# Mutating a nanobody against a clostridial A/B barrel protein

The target was a stress-response A/B barrel domain-containing protein from Clostridia, possibly a single domain of it.

Target sequence: MVRHIIFWTFSDKVNDSNRKEVLKMMSDSVKNLVGKIPGLIKAEIGENFADSDCDFVFYAEFERMENIPAFQVHPLHIAHKERSAPYVKTRFVADYVSE

Starting nanobody: QVQLVESGGGLVQAGGTLKLSCAASGSISDIYSLAWYRQAPGKQRELVASIKSSGRIYYADSVKGRFTISKDNAENTLYLRMNSLKPEDTAVYYCKARDVVGDLRYVYWGQGTQVTVSS

Predicted starting complex, target first:
């Protein structure tokens, strides 16, 4: 199993008035990809509560490593990125194999 | 670079109220996160409450419902209002700022203010 984890920060368009709505939109958007993108087993958005350099996490599980580059170019993932783009600023990516 | 100075600590009886202030030497409106930590004698420093630029607020379970974190961007001041104080809240309270500029990460600490809660 391959895990794809992205640690994100919000852009300045996210504030207390819209934070929950933005998180819900992104969460629903990534959940909708499961079962539609080959090799994507799980996708979720989690809001970080720790005192660290991250606002939220995208967590995904894939069957195989080659599923990641295919996911990157998949039209449904691109549409998710376009919906989320105004609300994100920086990212840090980790990909690793487990069991 | 940001300097942080805490004030408002003191001696108070159990059940009492204190309001801590943390004055910043610069603007806090763009600071990534602001937090209060505390350290009791012989214990590790622990997170009490934090507020992120996104508006997300966190409270430790031990203070939830009793403490309120807030900030005033015009006064460049972070606050901690502490109600229903308990002897277990006795500690040095520290203000912390975390700033993220591009790939650079900066952490600033205040000197601390003593809070003592008598039974």
């Amino acid at each position: 199993m391959v895990r794809h984890i992205i640690f994100w920060t919000f852009s300045d368009k996210v504030n207390d008035s819209n934070r929950k709505e933005v998180l819900k939109m992104m969460s629903d958007s990534v959940k909708n990809l499961v079962g539609k993108i080959p090799g994507l087993i799980k996708a979720e958005i989690g809001e970080n509560f720790a005192d660290s350099d991250c606002d939220f996490v995208f967590y995904a599980e894939f069957e195989r490593m080659e599923n990641i580059p295919a996911f990157q170019v998949h039209p449904l993932h691109i549409a998710h990125k376009e919906r989320s783009a105004p609300y994100v600023k920086t990212r840090f990516v980790a990909d690793y194999v487990s069991e | 670079q940001v300097q942080l100075v805490e004030s408002g600590g003191g001696l108070v009886q159990a059940g009492g109220t204190l309001k801590l202030s943390c004055a910043a030497s610069g603007s806090i409106s763009d600071i990534y996160s602001l937090a209060w930590y505390r350290q009791a004698p012989g214990k590790q420093r622990e997170l009490v409450a934090s507020i992120k630029s996104s508006g997300r607020i966190y409270y430790a379970d031990s203070v939830k419902g009793r403490f309120t974190i807030s900030k005033d961007n015009a006064e460049n001041t972070l606050y901690l209002r502490m109600n229903s104080l308990k002897p277990e809240d006795t500690a040095v309270y520290y203000c912390k700022a975390r700033d993220v500029v591009g790939d650079l990460r900066y952490v600033y600490w205040g000197q601390g203010t003593q809070v003592t809660v008598s039974s």

The site centred on the target's acidic loop from Asn48 to Cys54, flanked by the strand residues Glu47 and Asp55. It also included Thr9 and Phe10 on a strand, the loop from Asp12 to Asp16, and Arg19 on a helix.

All structures and binding outcomes here were computed, not measured. Each candidate was built on the best design so far, the template. Numbering is sequential along each chain and follows no antibody scheme.

## 1. R56A+Y58S

In the binder's CDR2, Arg56 formed a salt bridge with target Glu47 but also lay against the like-charged Arg19, while Tyr58 rested on target Phe49. Predicted affinity seemed about the same with R56A+Y58S, and the template stayed.

Ala56 still touched Arg19, and Ser58 kept contact with Phe49 while hydrogen-bonding to its backbone. Relief from repulsion may have offset the lost salt bridge.

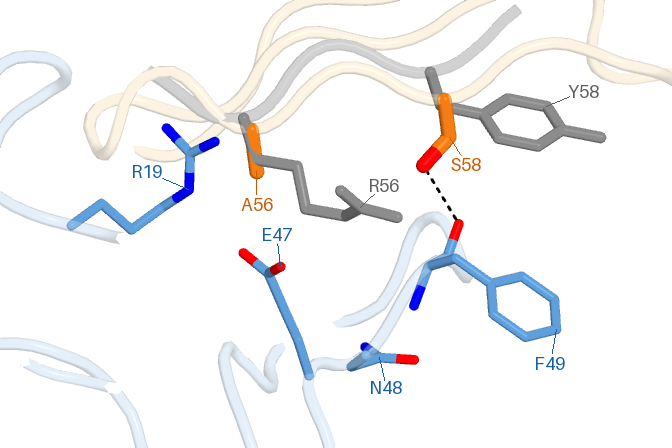
R56A+Y58S near target Arg19, Glu47 and Phe49, with old side chains gray, new ones orange and target residues blue. Only one of the repeated predictions is pictured each time, with dashes for its possible hydrogen bonds; the text goes by what most predictions agree on, which may be fewer bonds.

## 2. K52R+R56F

Lys52 in CDR2 paired with target Asp55 and hydrogen-bonded to the backbone of target Ser52 and Cys54; binder Arg56 sat against Arg19 and Glu47. Judged against the template, K52R+R56F improved predicted binding, and both mutations were carried forward.

Arg52 kept the salt bridge and bonded instead to the target's Asn48 backbone. Phe56 lay across Arg19, Glu47 and Phe49, plausibly supplying broad contact without repulsion. This candidate alone could not apportion the credit.

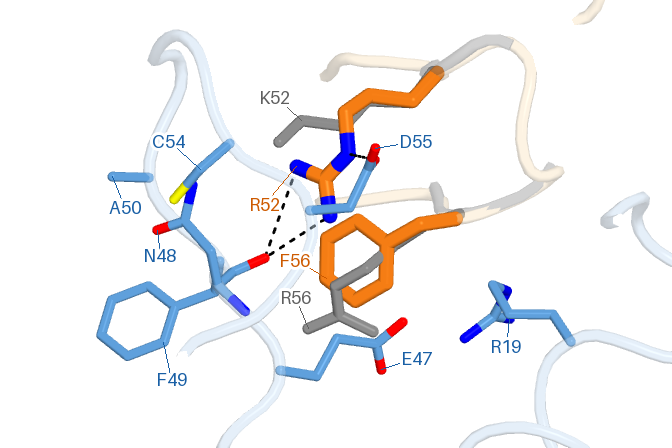
K52R+R56F with target Arg19, Glu47, Asn48, Phe49 and Asp55.

## 3. V100I

Val100 in CDR3 only grazed target Asp53. Adding V100I was expected to make binding tighter, and it joined the template.

Ile100 packed against Asp53. Its extra carbon probably closed a small gap at the rim of the interface.

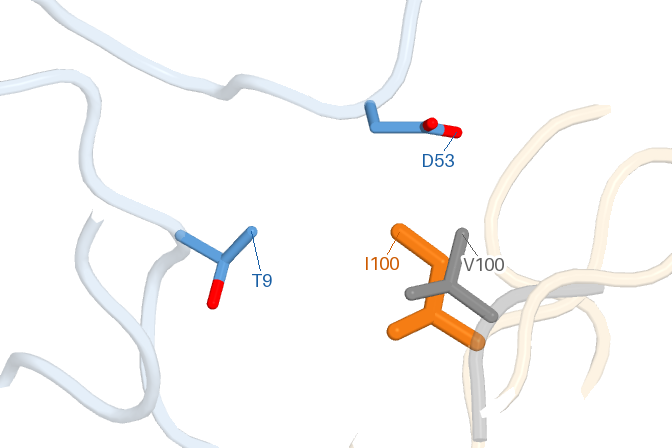
V100I beside target Thr9 and Asp53.

## 4. A35P+Y58H

Ala35 in CDR1 made glancing contact with target Asp51, and binder Tyr58 lay on Phe49. Engineered into the template, A35P+Y58H greatly loosened modelled binding and was dropped.

Pro35 packed on Asp51 and His58 still met Phe49. Binder Tyr32, however, lost Thr9 and its bonds to the target backbone, although it and Arg52 found other partners. Proline, which can distort a strand, was the likelier culprit, since serine had been tolerated at 58, but neither mutation was tested alone.

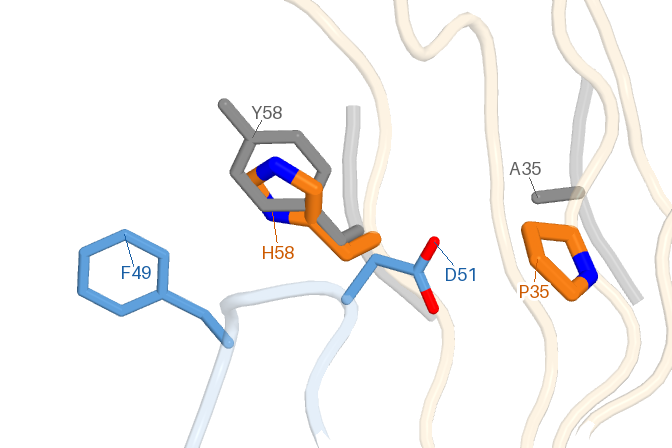
A35P+Y58H with target Phe49 and Asp51.

## 5. K96R

Lys96, at the base of CDR3, formed a salt bridge with target Asp51. Checked computationally, K96R looked like a major downgrade and was not kept.

Arg96 retained the bridge, but its neighbours suffered. Binder Tyr37 stopped packing on Asp51, Arg98 lost its bond to that residue's backbone, and Arg105 no longer packed on target Asp53. The bulkier guanidinium probably crowded a closely fitted cluster.

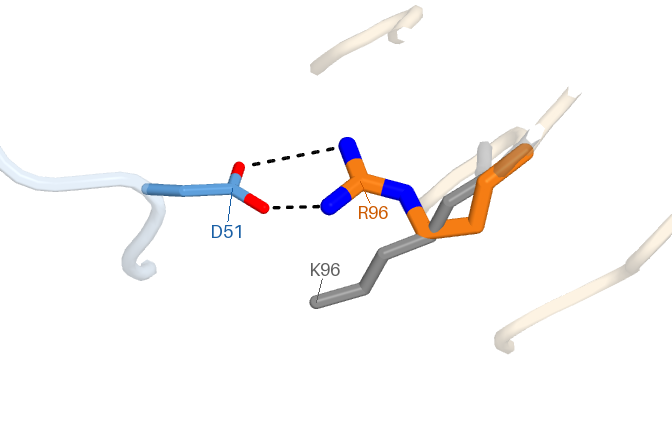
K96R next to target Asp51.

## 6. Y32K

Tyr32 in CDR1 lay against target Thr9, Asp53 and Asp55, hydrogen-bonding to the Asp55 side chain and the backbone of Cys54 and Asp55. The Y32K variant's predicted affinity was lower than the template's, so tyrosine stayed.

Lys32 offered only a salt bridge to Asp55, and binder Arg52 changed backbone partners. Even on this acidic surface, an added charge apparently could not replace the tyrosine's packing and hydrogen bonds.

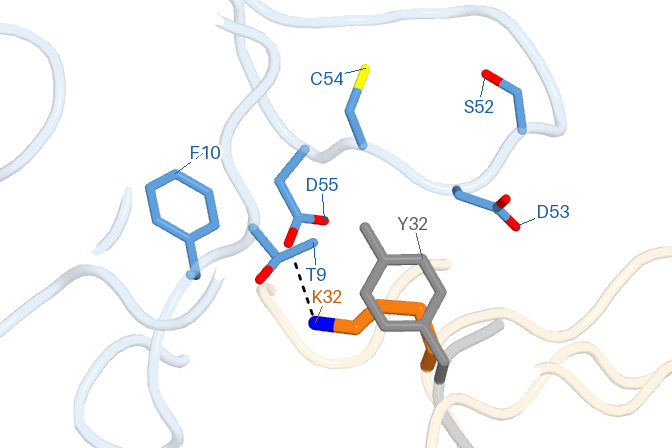
Y32K with target Thr9, Asp53, Cys54 and Asp55.

## 7. R52K

Binder Arg52 linked target Asp55 to the Asn48 backbone; this mutation restored the original lysine while leaving Phe56 in place. Relative to the template, R52K diminished predicted binding and was discarded.

Lys52 kept the salt bridge but bonded to the target's Cys54 backbone instead, and binder Tyr32 lost its bond to the Asp55 backbone. Arginine therefore contributed in its own right, probably through its longer reach and broader hydrogen-bonding head.

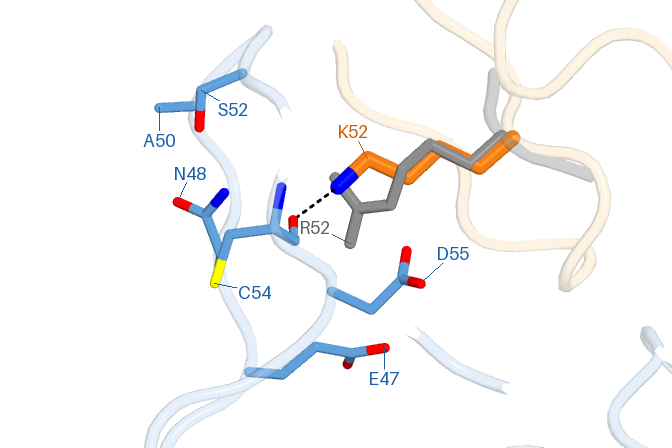
R52K among target Asn48, Cys54 and Asp55.

## 8. G55P+F56M

Gly55 in CDR2 brushed target Asp16 and Arg19, while the adjacent Phe56 covered Arg19, Glu47 and Phe49. Adding G55P+F56M was predicted to make binding far weaker, and the template stood.

The variant could not be placed reliably on the target, so its contacts were unknown. Proline may have forbidden a turn that glycine allowed, though losing the aromatic ring could also have mattered.

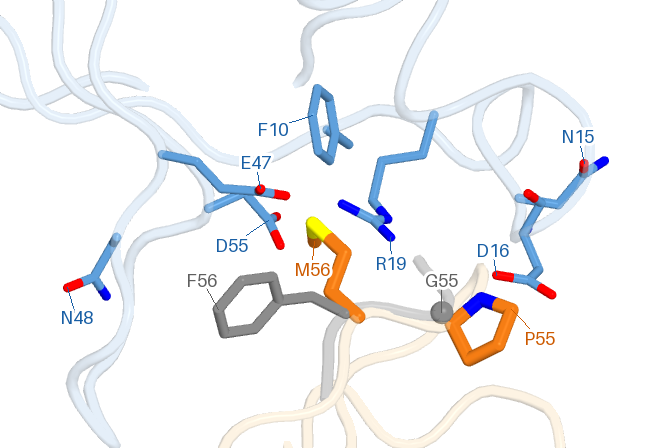
G55P+F56M overlaid on the template's pose, near target Asp16, Arg19 and Glu47.

## 9. F56Y+D99K

Binder Phe56 rested on target Arg19, Glu47 and Phe49, whereas Asp99 in CDR3 had no lasting target contact. Introduced together, F56Y+D99K roughly preserved modelled binding, and neither was adopted.

Tyr56 covered the same residues, Lys99 found no partner, and binder Arg52 added some packing on Asp55. Either ring seemed to serve at 56, and reversing a charge that made no contact brought no evident benefit.

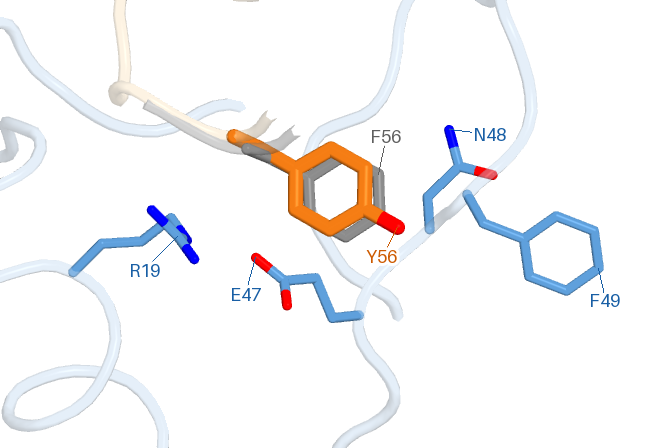
F56Y against target Arg19, Glu47 and Phe49.

## 10. R52Y

This mutation replaced the binder arginine that engaged target Asp55 and the Asn48 backbone. In the calculations, R52Y looked like a severe downgrade, and arginine was retained.

No dependable binding arrangement emerged. Tyrosine could not form the salt bridge that both lysine and arginine had made, and its rigid ring may have fitted poorly against the loop.

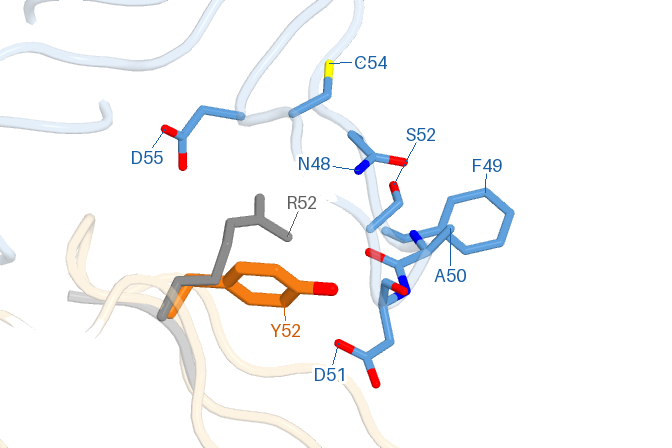
R52Y overlaid on the template's pose, with target Asn48, Ser52, Cys54 and Asp55.

## 11. G55K

Binder Gly55 lay just within reach of target Asp16 and Arg19. Predicted affinity appeared far lower for G55K than for the template, so glycine remained.

The model gave no trustworthy placement. Together with the proline variant, this suggested that the position needed glycine's backbone freedom or small size. Lysine might also have been repelled by Arg19.

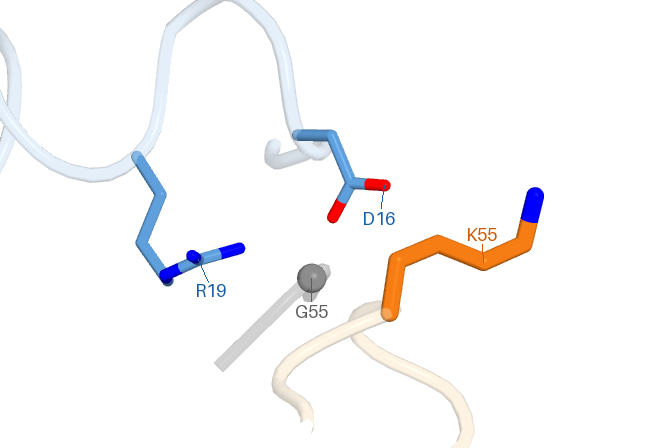
G55K near target Asp16 and Arg19.

## 12. F56N

The ring of binder Phe56 spanned target Arg19, Glu47 and Phe49. Set against the template, F56N reduced predicted binding and was left behind.

Asn56 still touched Arg19 and Glu47 and hydrogen-bonded to the latter, but it no longer reached Phe49. Binder Arg52 also exchanged Asn48 for other backbone partners. In this template, aromatic coverage seemed worth more than the new polar bond.

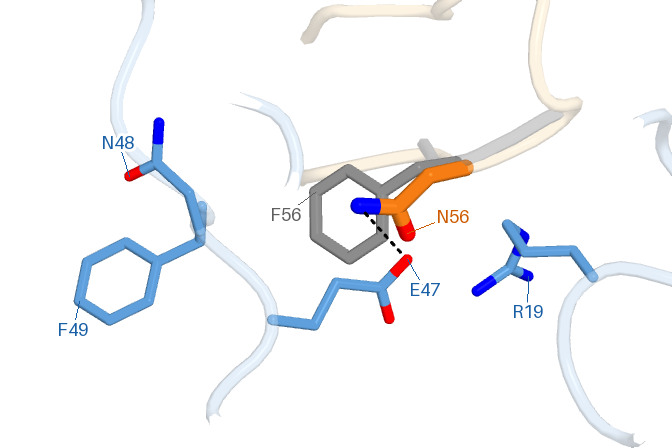
F56N with target Arg19, Glu47 and Phe49.

## 13. S53K

Ser53 in CDR2 had no persistent contact with the target. Adding S53K was predicted to tighten binding, and this candidate became the template.

Lys53 reached target Asp12 to form a salt bridge, and binder Arg52 gained a bond to the Asp55 backbone. The gain probably came from engaging a free carboxylate without giving up an existing contact.

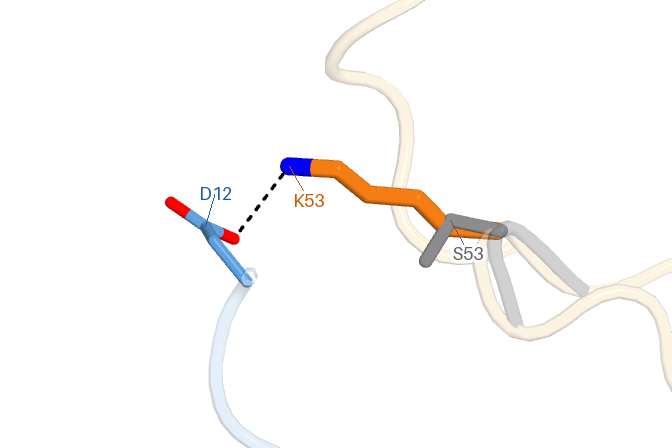
S53K beside target Asp12.

## 14. L104G

Leu104 in CDR3 did not steadily touch the target. Built into the template, L104G left modelled binding about unchanged and was not carried forward.

Gly104 was likewise out of contact. Binder Leu47, in the framework, lost its packing on Asp51, and Arg52 lost its bond to the Asp55 backbone, suggesting that those contacts were secondary.

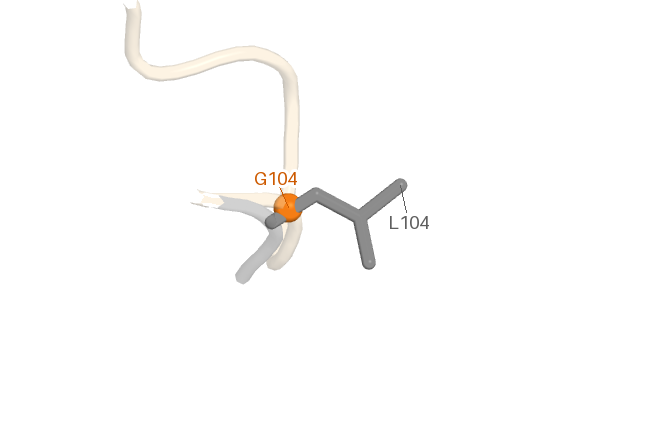
L104G, with no target residue close enough to be drawn.

## 15. R98N

Arg98 in CDR3 formed salt bridges with target Asp51 and Asp53, bonded to the Asp51 backbone and packed on target Ser52. Evaluated in silico, R98N looked like a large downgrade and was set aside.

Asn98 managed only a hydrogen bond to Asp53, and binder Arg52 traded its Asp55 backbone bond for one to Ala50. A short, neutral side chain presumably could neither span the aspartates nor balance their charge.

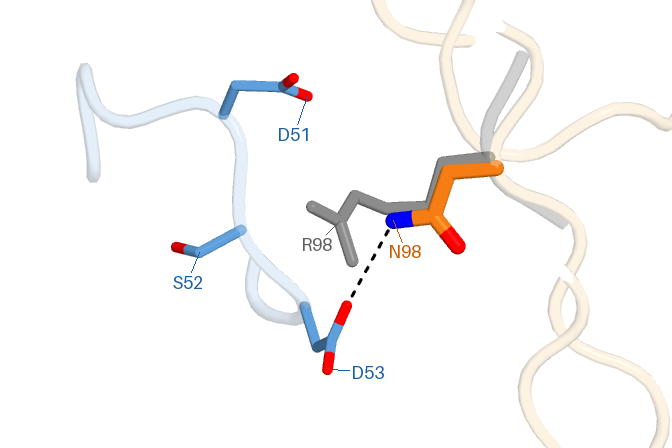
R98N with target Asp51, Ser52 and Asp53.

## 16. S54E

Ser54 in CDR2 packed on target Phe10 and shared a backbone hydrogen bond with Asp16. The S54E variant's computed affinity was far below the template's, so serine stayed.

Glu54 kept those contacts but brought its carboxylate close to target Asp55, and binder Tyr32 and Arg52 both lost their bonds to the Asp55 backbone. Repulsion, perhaps with added bulk, probably unsettled that network.

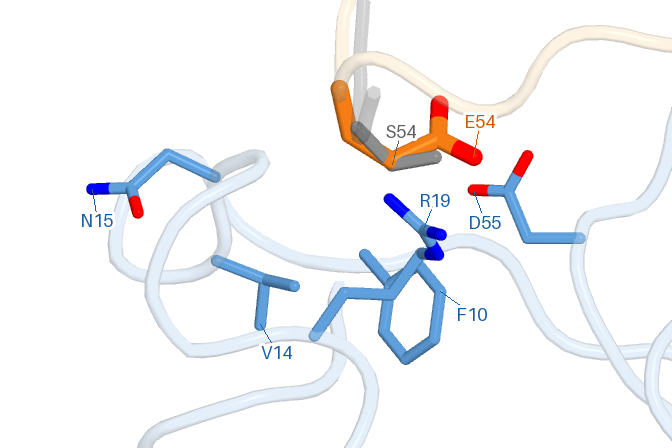
S54E among target Phe10, Arg19 and Asp55.

## 17. Y32F+S54D

Binder Tyr32 packed on target Thr9, Asp53 and Asp55 and hydrogen-bonded to Cys54 and Asp55, while binder Ser54 met Phe10 and Asp16. Compared with the template, Y32F+S54D sharply diminished predicted binding and was not adopted.

Phe32 kept its packing but made no hydrogen bonds. Asp54 held the serine's contacts and added a backbone bond to Arg19, yet sat near the like-charged Glu47 and Asp55. Binder Arg52 gained a bridge to Glu47 but approached Arg19. The acid echoed S54E, although the missing hydroxyl may have shared the blame.

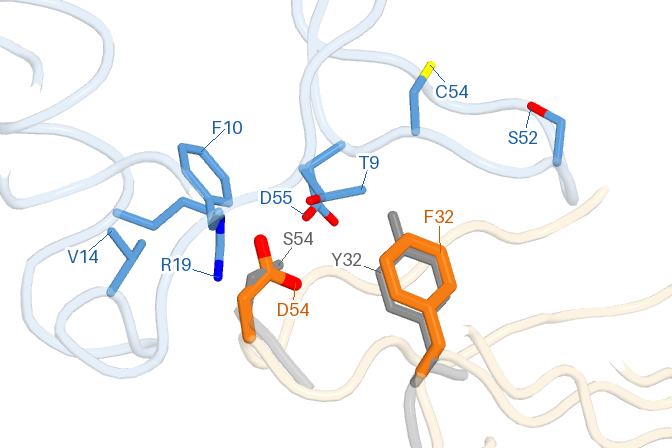
Y32F+S54D with target Thr9, Phe10, Arg19, Cys54 and Asp55.

## The best design and what the target wants

The best design was candidate 13, carrying K52R+S53K+R56F+V100I. It was predicted to bind far better than the starting nanobody, with moderate confidence in the modelled interface.

Final nanobody: QVQLVESGGGLVQAGGTLKLSCAASGSISDIYSLAWYRQAPGKQRELVASIRKSGFIYYADSVKGRFTISKDNAENTLYLRMNSLKPEDTAVYYCKARDIVGDLRYVYWGQGTQVTVSS

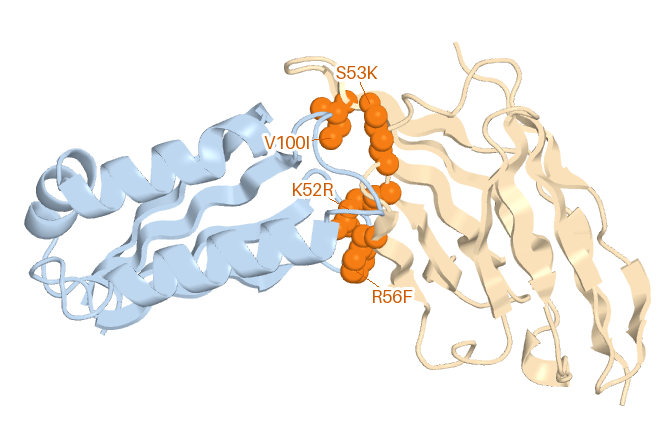
The final complex, with the target pale blue, the binder pale orange and side chains that differ from the start as orange spheres.

The predictions favored positive side chains placed precisely against the target's aspartates: binder Lys96 on Asp51, Arg98 across Asp51 and Asp53, Arg52 on Asp55, and Lys53 on Asp12. Shape mattered too, with lysine preferred at 96 and arginine at 52. Binder Tyr37 and Arg105, never varied, supported this grip on the acidic loop.

Around those charges, the models favored tyrosine at binder position 32 for packing and hydrogen bonding, an aromatic ring at 56 over target Arg19, Glu47 and Phe49, and isoleucine at 100 against target Asp53. CDR2 did best with serine at 54 and glycine at 55.

The predictions argued against acids at binder position 54, replacing Gly55, removing the charge at 52 or 98, trading Tyr32 for lysine and, less certainly, proline at 35. Mutations at 99 and 104, which stayed out of contact, offered no evident gain.